User: The target is a DUF504 domain-containing protein from Archaea.

Target sequence: MARLSKAKRVKRRWVGVRLKREPDREYLESEIQYLIPDSDLRLYDLQKDGQYSIAIIRVPLPDLPRFRMVSEECEWIEPLTTSGKIRLVRERLSIPKPPRRR

Starting minibinder sequence: GNINAYPFSKDYFWYNFLQDEQERQQRYQGLPGPEAELLDRLDEEDDEEARAAILAAIAKLKQ

A model of the two together, with the target as the first chain:
């Protein structure tokens, strides 16, 4: 019964993926949710990278092993890296920086 | 440059996860619970204003 006395924030992890399609964001958000319908998957970054797209998906930590398995069987999504730090995932994926910075 | 520097395999994916979790546990070891929670939120946060608020809250805890 301890779960009723403590409200703990669910830890999340950031998964960088390559997409073999160029869907619009709204359609992609729907497709991602369908991968694990009971999970709180959230699409963050989405940008074109040549003939493919690169995206970052926030995955609840308890669902990370299941996301890994599902995405490896999925033809249109390829997992690349994961971290608890979104900024590290962006660095690994070389996501372009805003031009107004020095 | 190579934007996909790491191998794409389930071993790499799992190794990434385990390494990050070990580093978090080491960083948070011995810290008060409220401070450790704020640091964990900081790692997840991308918005600069939200990050600044978390940093200010951490600084206030340490007064």
């Amino acid at each position: 019964m301890a779960r009723l006395s403590k409200a703990k924030r669910v830890k999340r992890r950031w998964v960088g993926v390559r997409l073999k399609r160029e869907p619009d964001r709204e359609y992609l958000e729907s497709e991602i949710q369908y991968l694990i319908p009971d999970s709180d998957l959230r699409l963050y970054d989405l940008q074109k990278d040549g003939q493919y797209s690169i995206a970052i998906i926030r995955v609840p930590l308890p669902d990370l092993p299941r996301f890994r398995m599902v995405s490896e069987e999925c033809e249109w999504i390829e997992p690349l890296t994961t971290s608890g730090k979104i900024r590290l995932v962006r660095e690994r994926l070389s996501i372009p920086k805003p031009p107004r910075r020095r | 440059g190579n934007i996909n520097a790491y191998p794409f395999s389930k071993d790499y994916f799992w190794y990434n996860f385990l390494q990050d979790e070990q580093e978090r546990q080491q960083r948070y070891q011995g810290l008060p619970g409220p401070e450790a929670e704020l640091l964990d939120r900081l790692d997840e946060e991308d918005d600069e204003e939200a990050r600044a608020a978390i940093l200010a809250a951490i600084a206030k805890l340490k007064q």

However plausible, the structures and binding effects discussed here are computed predictions, not measurements.

Label the candidate with binder swaps D11G and R41K as a predicted gain, loss or neutral for binding.

Advisor: A predicted gain. The starting binder has no reliable placement on the target. Now K41, in its second helix, rests against target R9, while G11, in the first, makes no lasting contact. Neither swap can be credited alone, and both enter the parent sequence, the running best on which each candidate builds.

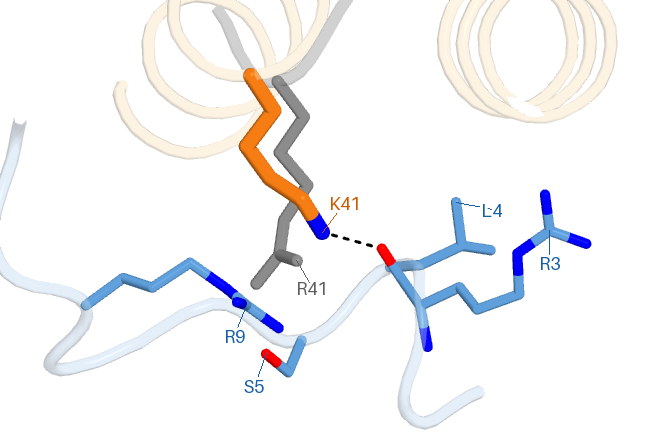
R41K near target R3, L4, S5 and R9, with the old side chain gray, the new one orange and target residues blue. Only one of the repeated predictions is pictured each time, with dashes for its possible hydrogen bonds; only those that persist from model to model count as bonds in the text.

User: Might the N16H candidate be expected to bind more poorly?

Advisor: No, it is predicted to bind better. This first-helix position keeps its hydrogen bond to target T81 but trades packing on T81 and T82 for R92. The flat ring may suit that arginine, outweighing a lost backbone hydrogen bond between binder D46 and target K97. H16 joins the parent sequence.

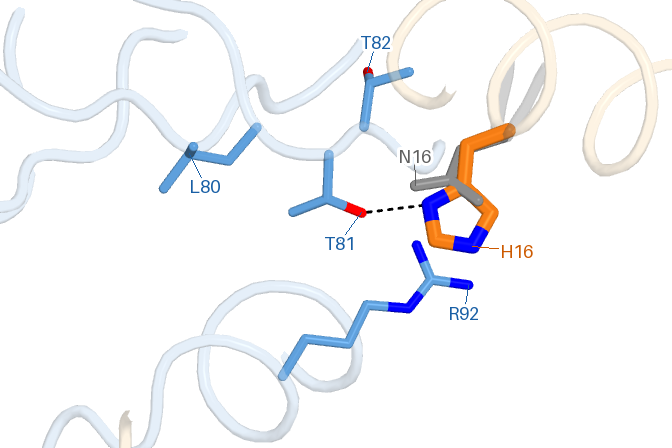
N16H beside target L80, T81, T82 and R92.

User: In which direction does D43W push predicted binding?

Advisor: Sharply downward. D43, in the second helix, lies against target K85 and forms a backbone-to-backbone hydrogen bond with target I86. With tryptophan, no dependable complex emerges. A small acid probably suits the neighbouring lysine and lets the backbones meet, so D43 stays.

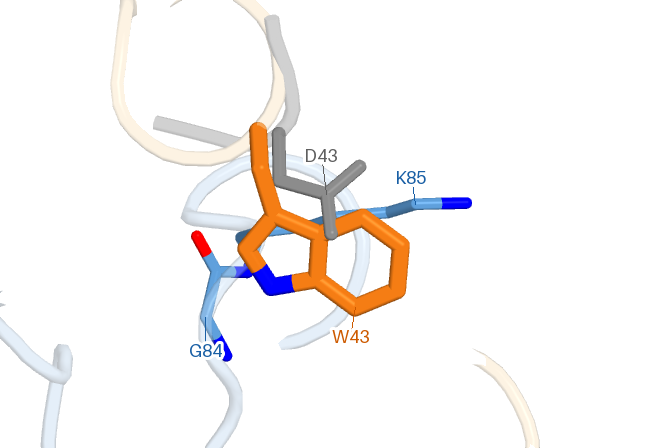
D43W beside target G84 and K85.

User: State whether F13I with K41E is favourable or unfavourable for binding.

Advisor: Strongly unfavourable, by prediction. First-helix F13 spreads across target V15, R68 and the strand from P79 to T82, whereas I13 reaches only L80. E41 removes a like-charge pairing with target R9 and forms a salt bridge to R3, yet the binder shifts and its H16 loses the bond to target T81. Lost aromatic packing is a plausible cause, though the swaps are not separated. Neither is kept.

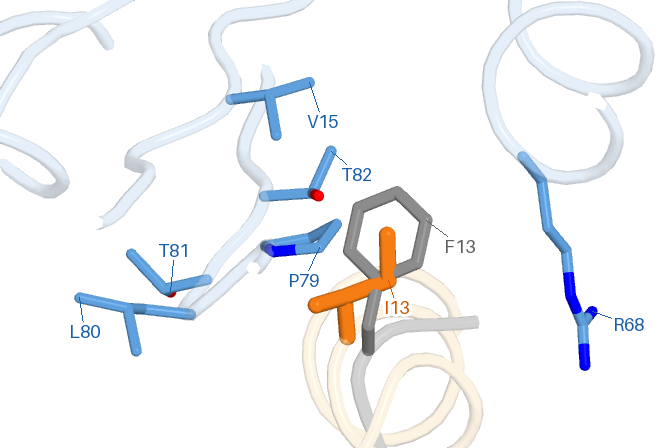
F13I among target V15, R68 and P79 through T82.

User: Is binding preserved in the E37D candidate?

Advisor: Yes, essentially preserved in the prediction. The shorter acid, in the second helix, gives up a salt bridge to target R9 and only grazes it, while binder D47 gains a bridge to target R100. The two effects may offset each other. The parent sequence keeps E37.

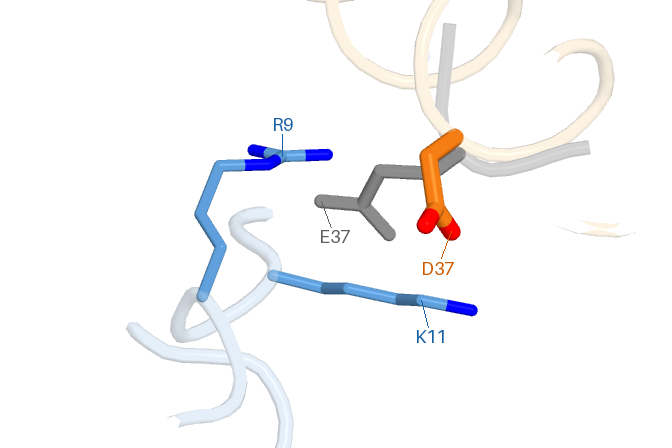
E37D near target R9 and K11.

User: Are N2Q and R24W likely to make the binder stickier?

Advisor: No, it is predicted to be far less sticky. Loop residue N2 has no regular partner, and first-helix R24 sits near the like charge of target R13. Although that repulsion is removed, the candidate finds no convincing placement. The contacts do not explain this, and both swaps are dropped.

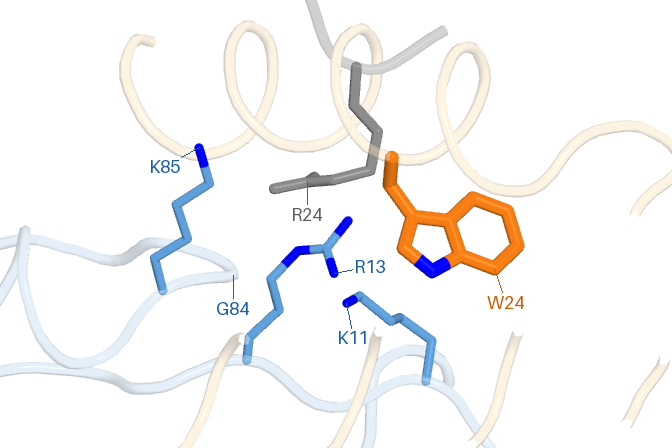
R24W near target K11, R13, G84 and K85.

User: Is K10A a gain, a loss or neutral for binding?

Advisor: A predicted loss. K10, in the first helix, leans on target E78, while alanine merely brushes P79. A long, positive side chain probably suits that acidic spot. Binder D46 gains a salt bridge to target K97, apparently too little to compensate, so K10 stays.

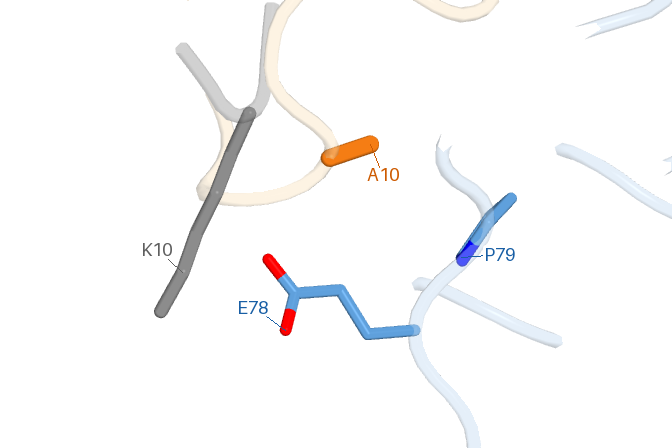
K10A beside target E78 and P79.

User: Might F13P with E21K be expected to weaken binding?

Advisor: Yes, much poorer binding is expected. The swaps remove the ring lying on the target's P79 to T82 strand and reverse a first-helix charge that pairs with target R13. Proline can also disrupt a helix. Either swap could account for the lack of a credible complex, and neither is retained.

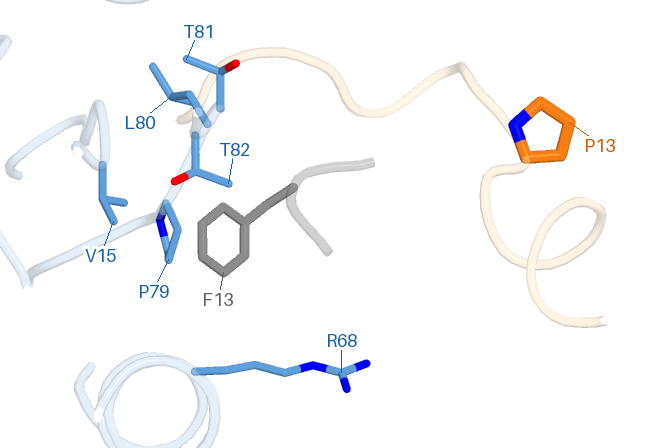
F13P laid onto the parent sequence's pose, with target V15, R68 and P79 through T82.

User: Which way does D20T move binding?

Advisor: Steeply downward in the prediction. From the first helix, D20 hydrogen-bonds to target S83 and the backbone of G84. Threonine is uncharged and branched, so it probably cannot reproduce those bonds, and the binder's position becomes uncertain. D20 stays.

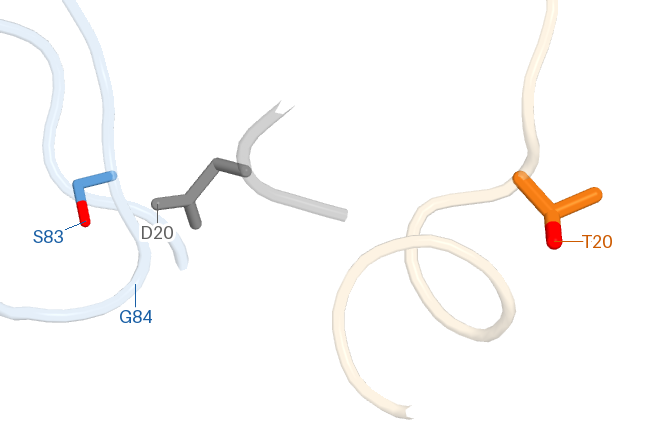
D20T overlaid on the parent sequence's pose, beside target S83 and G84.

User: Are E44F and E48S together favourable or unfavourable?

Advisor: They are predicted to be very unfavourable. Second-helix E44 forms salt bridges with target R9 and R12 and a hydrogen bond to the R12 backbone, while third-helix E48 pairs with target R87. Without these acids no reliable complex appears, suggesting that charge pairing matters at one or both sites. Neither swap is kept.

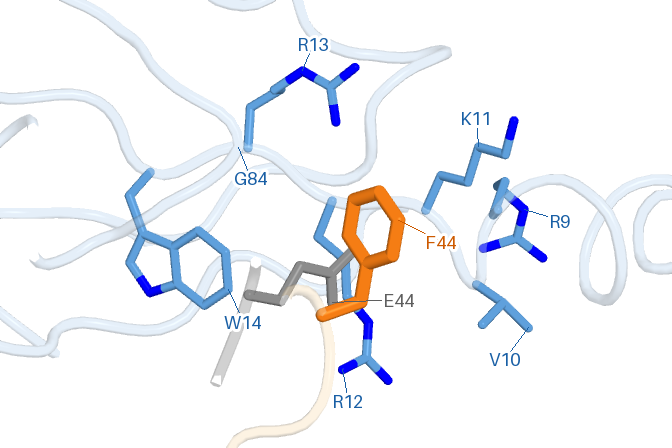
E44F beside target R9 through W14 and G84.

User: Does the candidate with F17Q and E48D preserve binding?

Advisor: Predicted binding is preserved and improved. In the first helix, Q17 loses the ring's contact with target L61, keeps L64 and T82, and adds a hydrogen bond to R68. D48 retains the bridge to target R87 and adds one to K97.

Elsewhere, binder F8 meets target L93, binder D20 exchanges its hydrogen bond to target S83 for a bridge to R13, and binder W14 leaves target L64 and P65. Better polar pairing may explain the gain, though neither swap is isolated. Both enter the parent sequence.

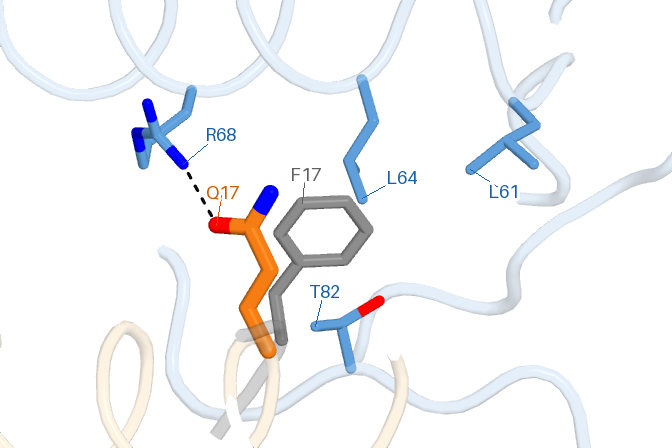
F17Q among target L61, L64, R68 and T82.

User: Is Q29A likely to make the binder stickier?

Advisor: No, far weaker binding is predicted. Neither residue at this first-helix position holds a contact with the target. Binder D48 loses its bridge to target K97, but the like-charge pairing of binder K41 with target R9 also disappears. The contacts leave so large a drop unexplained. Q29 stays.

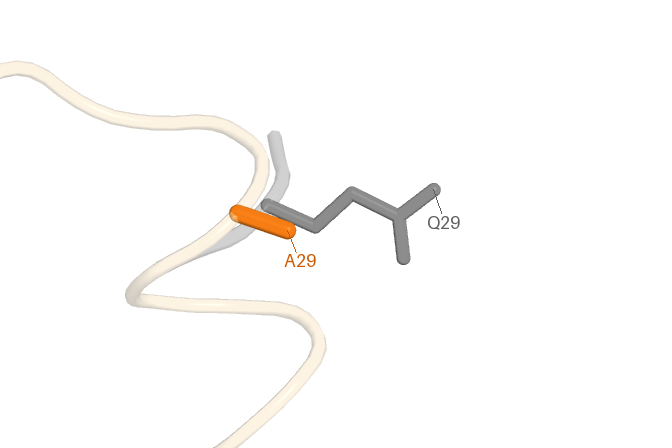
Q29A, with no target residue close enough to draw.

User: Label N2P as a gain, a loss or neutral.

Advisor: Neutral, as modelled. N2 has no persistent contact, and proline only skims target D49, so this loop side chain seems to contribute little. The parent sequence is unchanged.

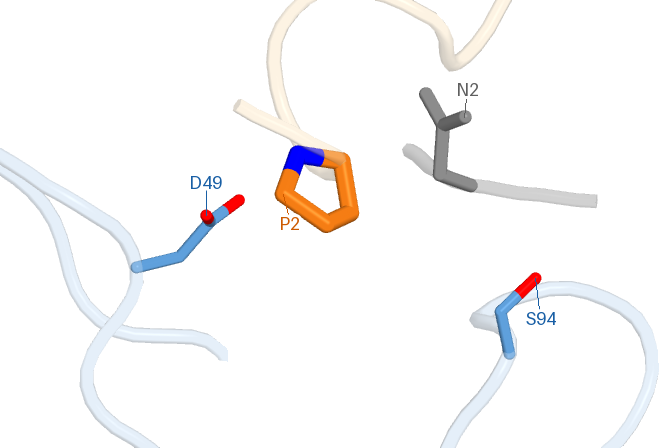
N2P near target D49 and S94.

User: Would the F13Y candidate be expected to bind more poorly?

Advisor: Yes, far poorer binding is expected. Tyrosine adds just a hydroxyl to the ring nestled among target V15, R68 and P79 to T82, yet the binder no longer docks convincingly. The site may lack room or a hydrogen-bond partner for that group, which suggests a close fit to phenylalanine. F13 stays.

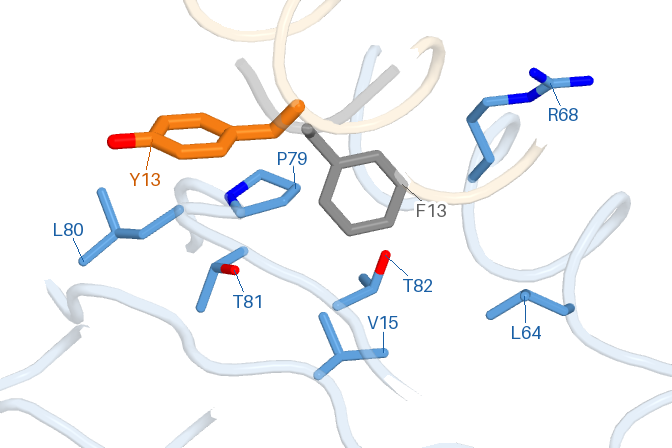
F13Y among target V15, L64, R68 and P79 through T82.

User: In which direction do H16N and Q17F push binding?

Advisor: Far downward, by prediction. Both restore starting residues: N16 still bonds to target T81 but leaves R92, and F17 regains target L61 but loses the hydrogen bond to R68. The binder shifts, its W14 and D20 recover earlier contacts, and its F8 leaves target L80 and L93. This fits a role for the arginine contacts without apportioning it. H16 and Q17 remain.

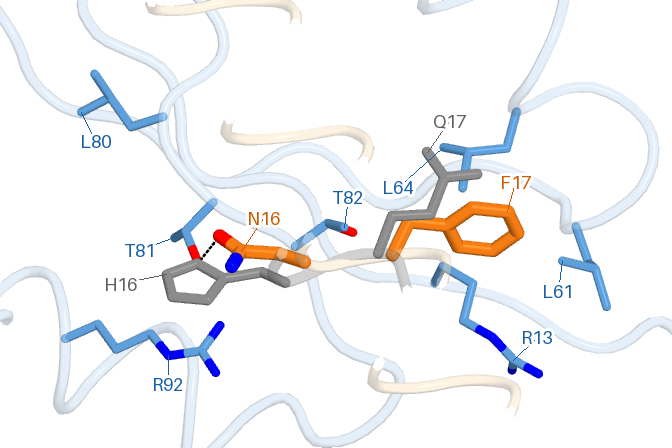
Q17F and H16N with target residues including L61, L64, T81, T82 and R92.

User: State whether H16N with R24M is favourable or unfavourable.

Advisor: Highly unfavourable in the prediction. The swaps remove the histidine against target R92 and an arginine that rests on target K11, despite the like charges of K11 and R13. No trustworthy complex results. Asparagine has already fared worse at position 16, so methionine's share is unclear. Neither is adopted.

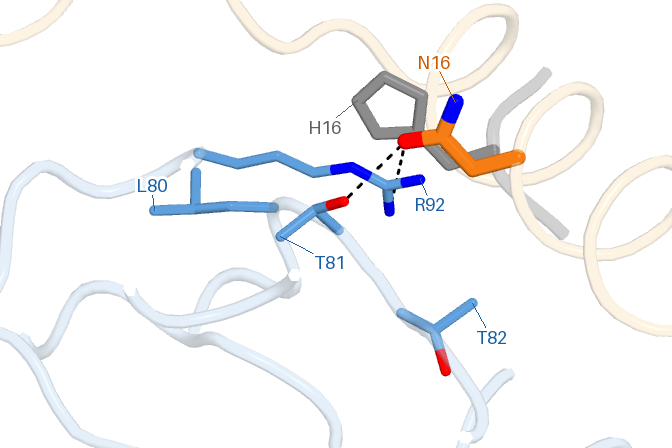
H16N beside target L80, T81, T82 and R92.

User: Is binding preserved with I3K and D20W?

Advisor: No, predicted binding is greatly reduced. Loop residue I3 touches target D49 and L93, while D20 pairs with target R13 and bonds to the G84 backbone. Adding charge beside a leucine, or replacing a small acid with a bulky ring, could explain why the candidate has no settled position. Both swaps are dropped.

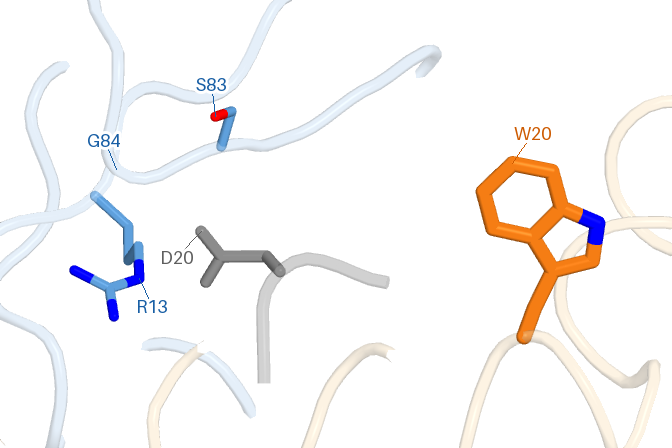
D20W laid onto the parent sequence's pose, with target R13, S83 and G84.

User: Are F13L and D43K likely to make the binder stickier?

Advisor: No, it is expected to be much less sticky. Leucine lacks the flat ring that covers the target's P79 to T82 strand, and K43 would put a positive charge beside target K85. Either may be why no reliable placement emerges. The parent sequence stands.

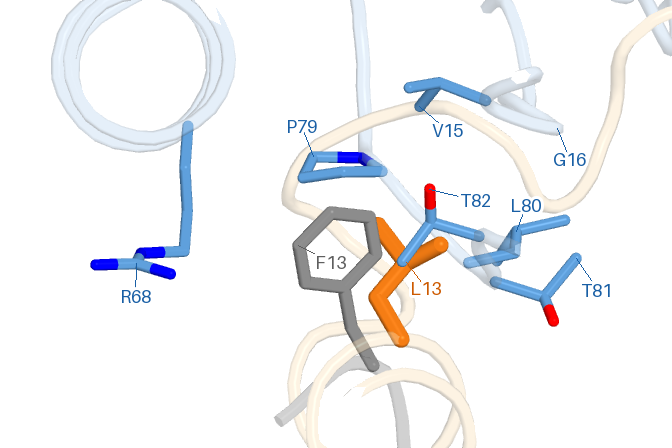
F13L overlaid on the parent sequence's pose, with target V15, G16, R68 and P79 through T82.

User: Which design is best overall?

Advisor: The one carrying D11G, N16H, F17Q, R41K and E48D, which has a confidently modelled interface and is predicted to bind far better than the start.

Its sequence is: GNINAYPFSKGYFWYHQLQDEQERQQRYQGLPGPEAELLDKLDEEDDDEARAAILAAIAKLKQ

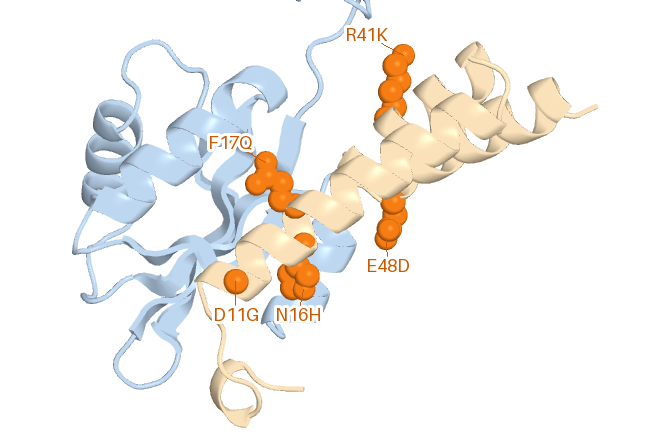
The whole final complex, with the target pale blue, the binder pale orange and side chains that differ from the start as orange spheres.

User: What does this target want from a binder?

Advisor: The predictions favour a first helix with phenylalanine at 13, fitted against target V15, R68 and P79 to T82, and polar residues close by. These are histidine at 16 for target T81 and R92, aspartate at 20 for target R13, S83 and G84, and lysine at 10 near target E72 or E78. Glutamine at 17 bonds to target R68, though its improvement comes only alongside E48D.

Further along, they favour acids facing the target's many basic residues: binder D43 by target K85, binder E44 by target R9 and R12, and binder D48 by target R87 and K97. Binder position 37 tolerates either acid, and position 2 tolerates proline.

They argue against replacing binder F13, even with tyrosine, against threonine at 20 or tryptophan at 43, and against alanine at 10 or 29. Caution also applies to binder R24 and K41: both sit near like charges, yet every paired swap that removes either charge fares far worse in the predictions.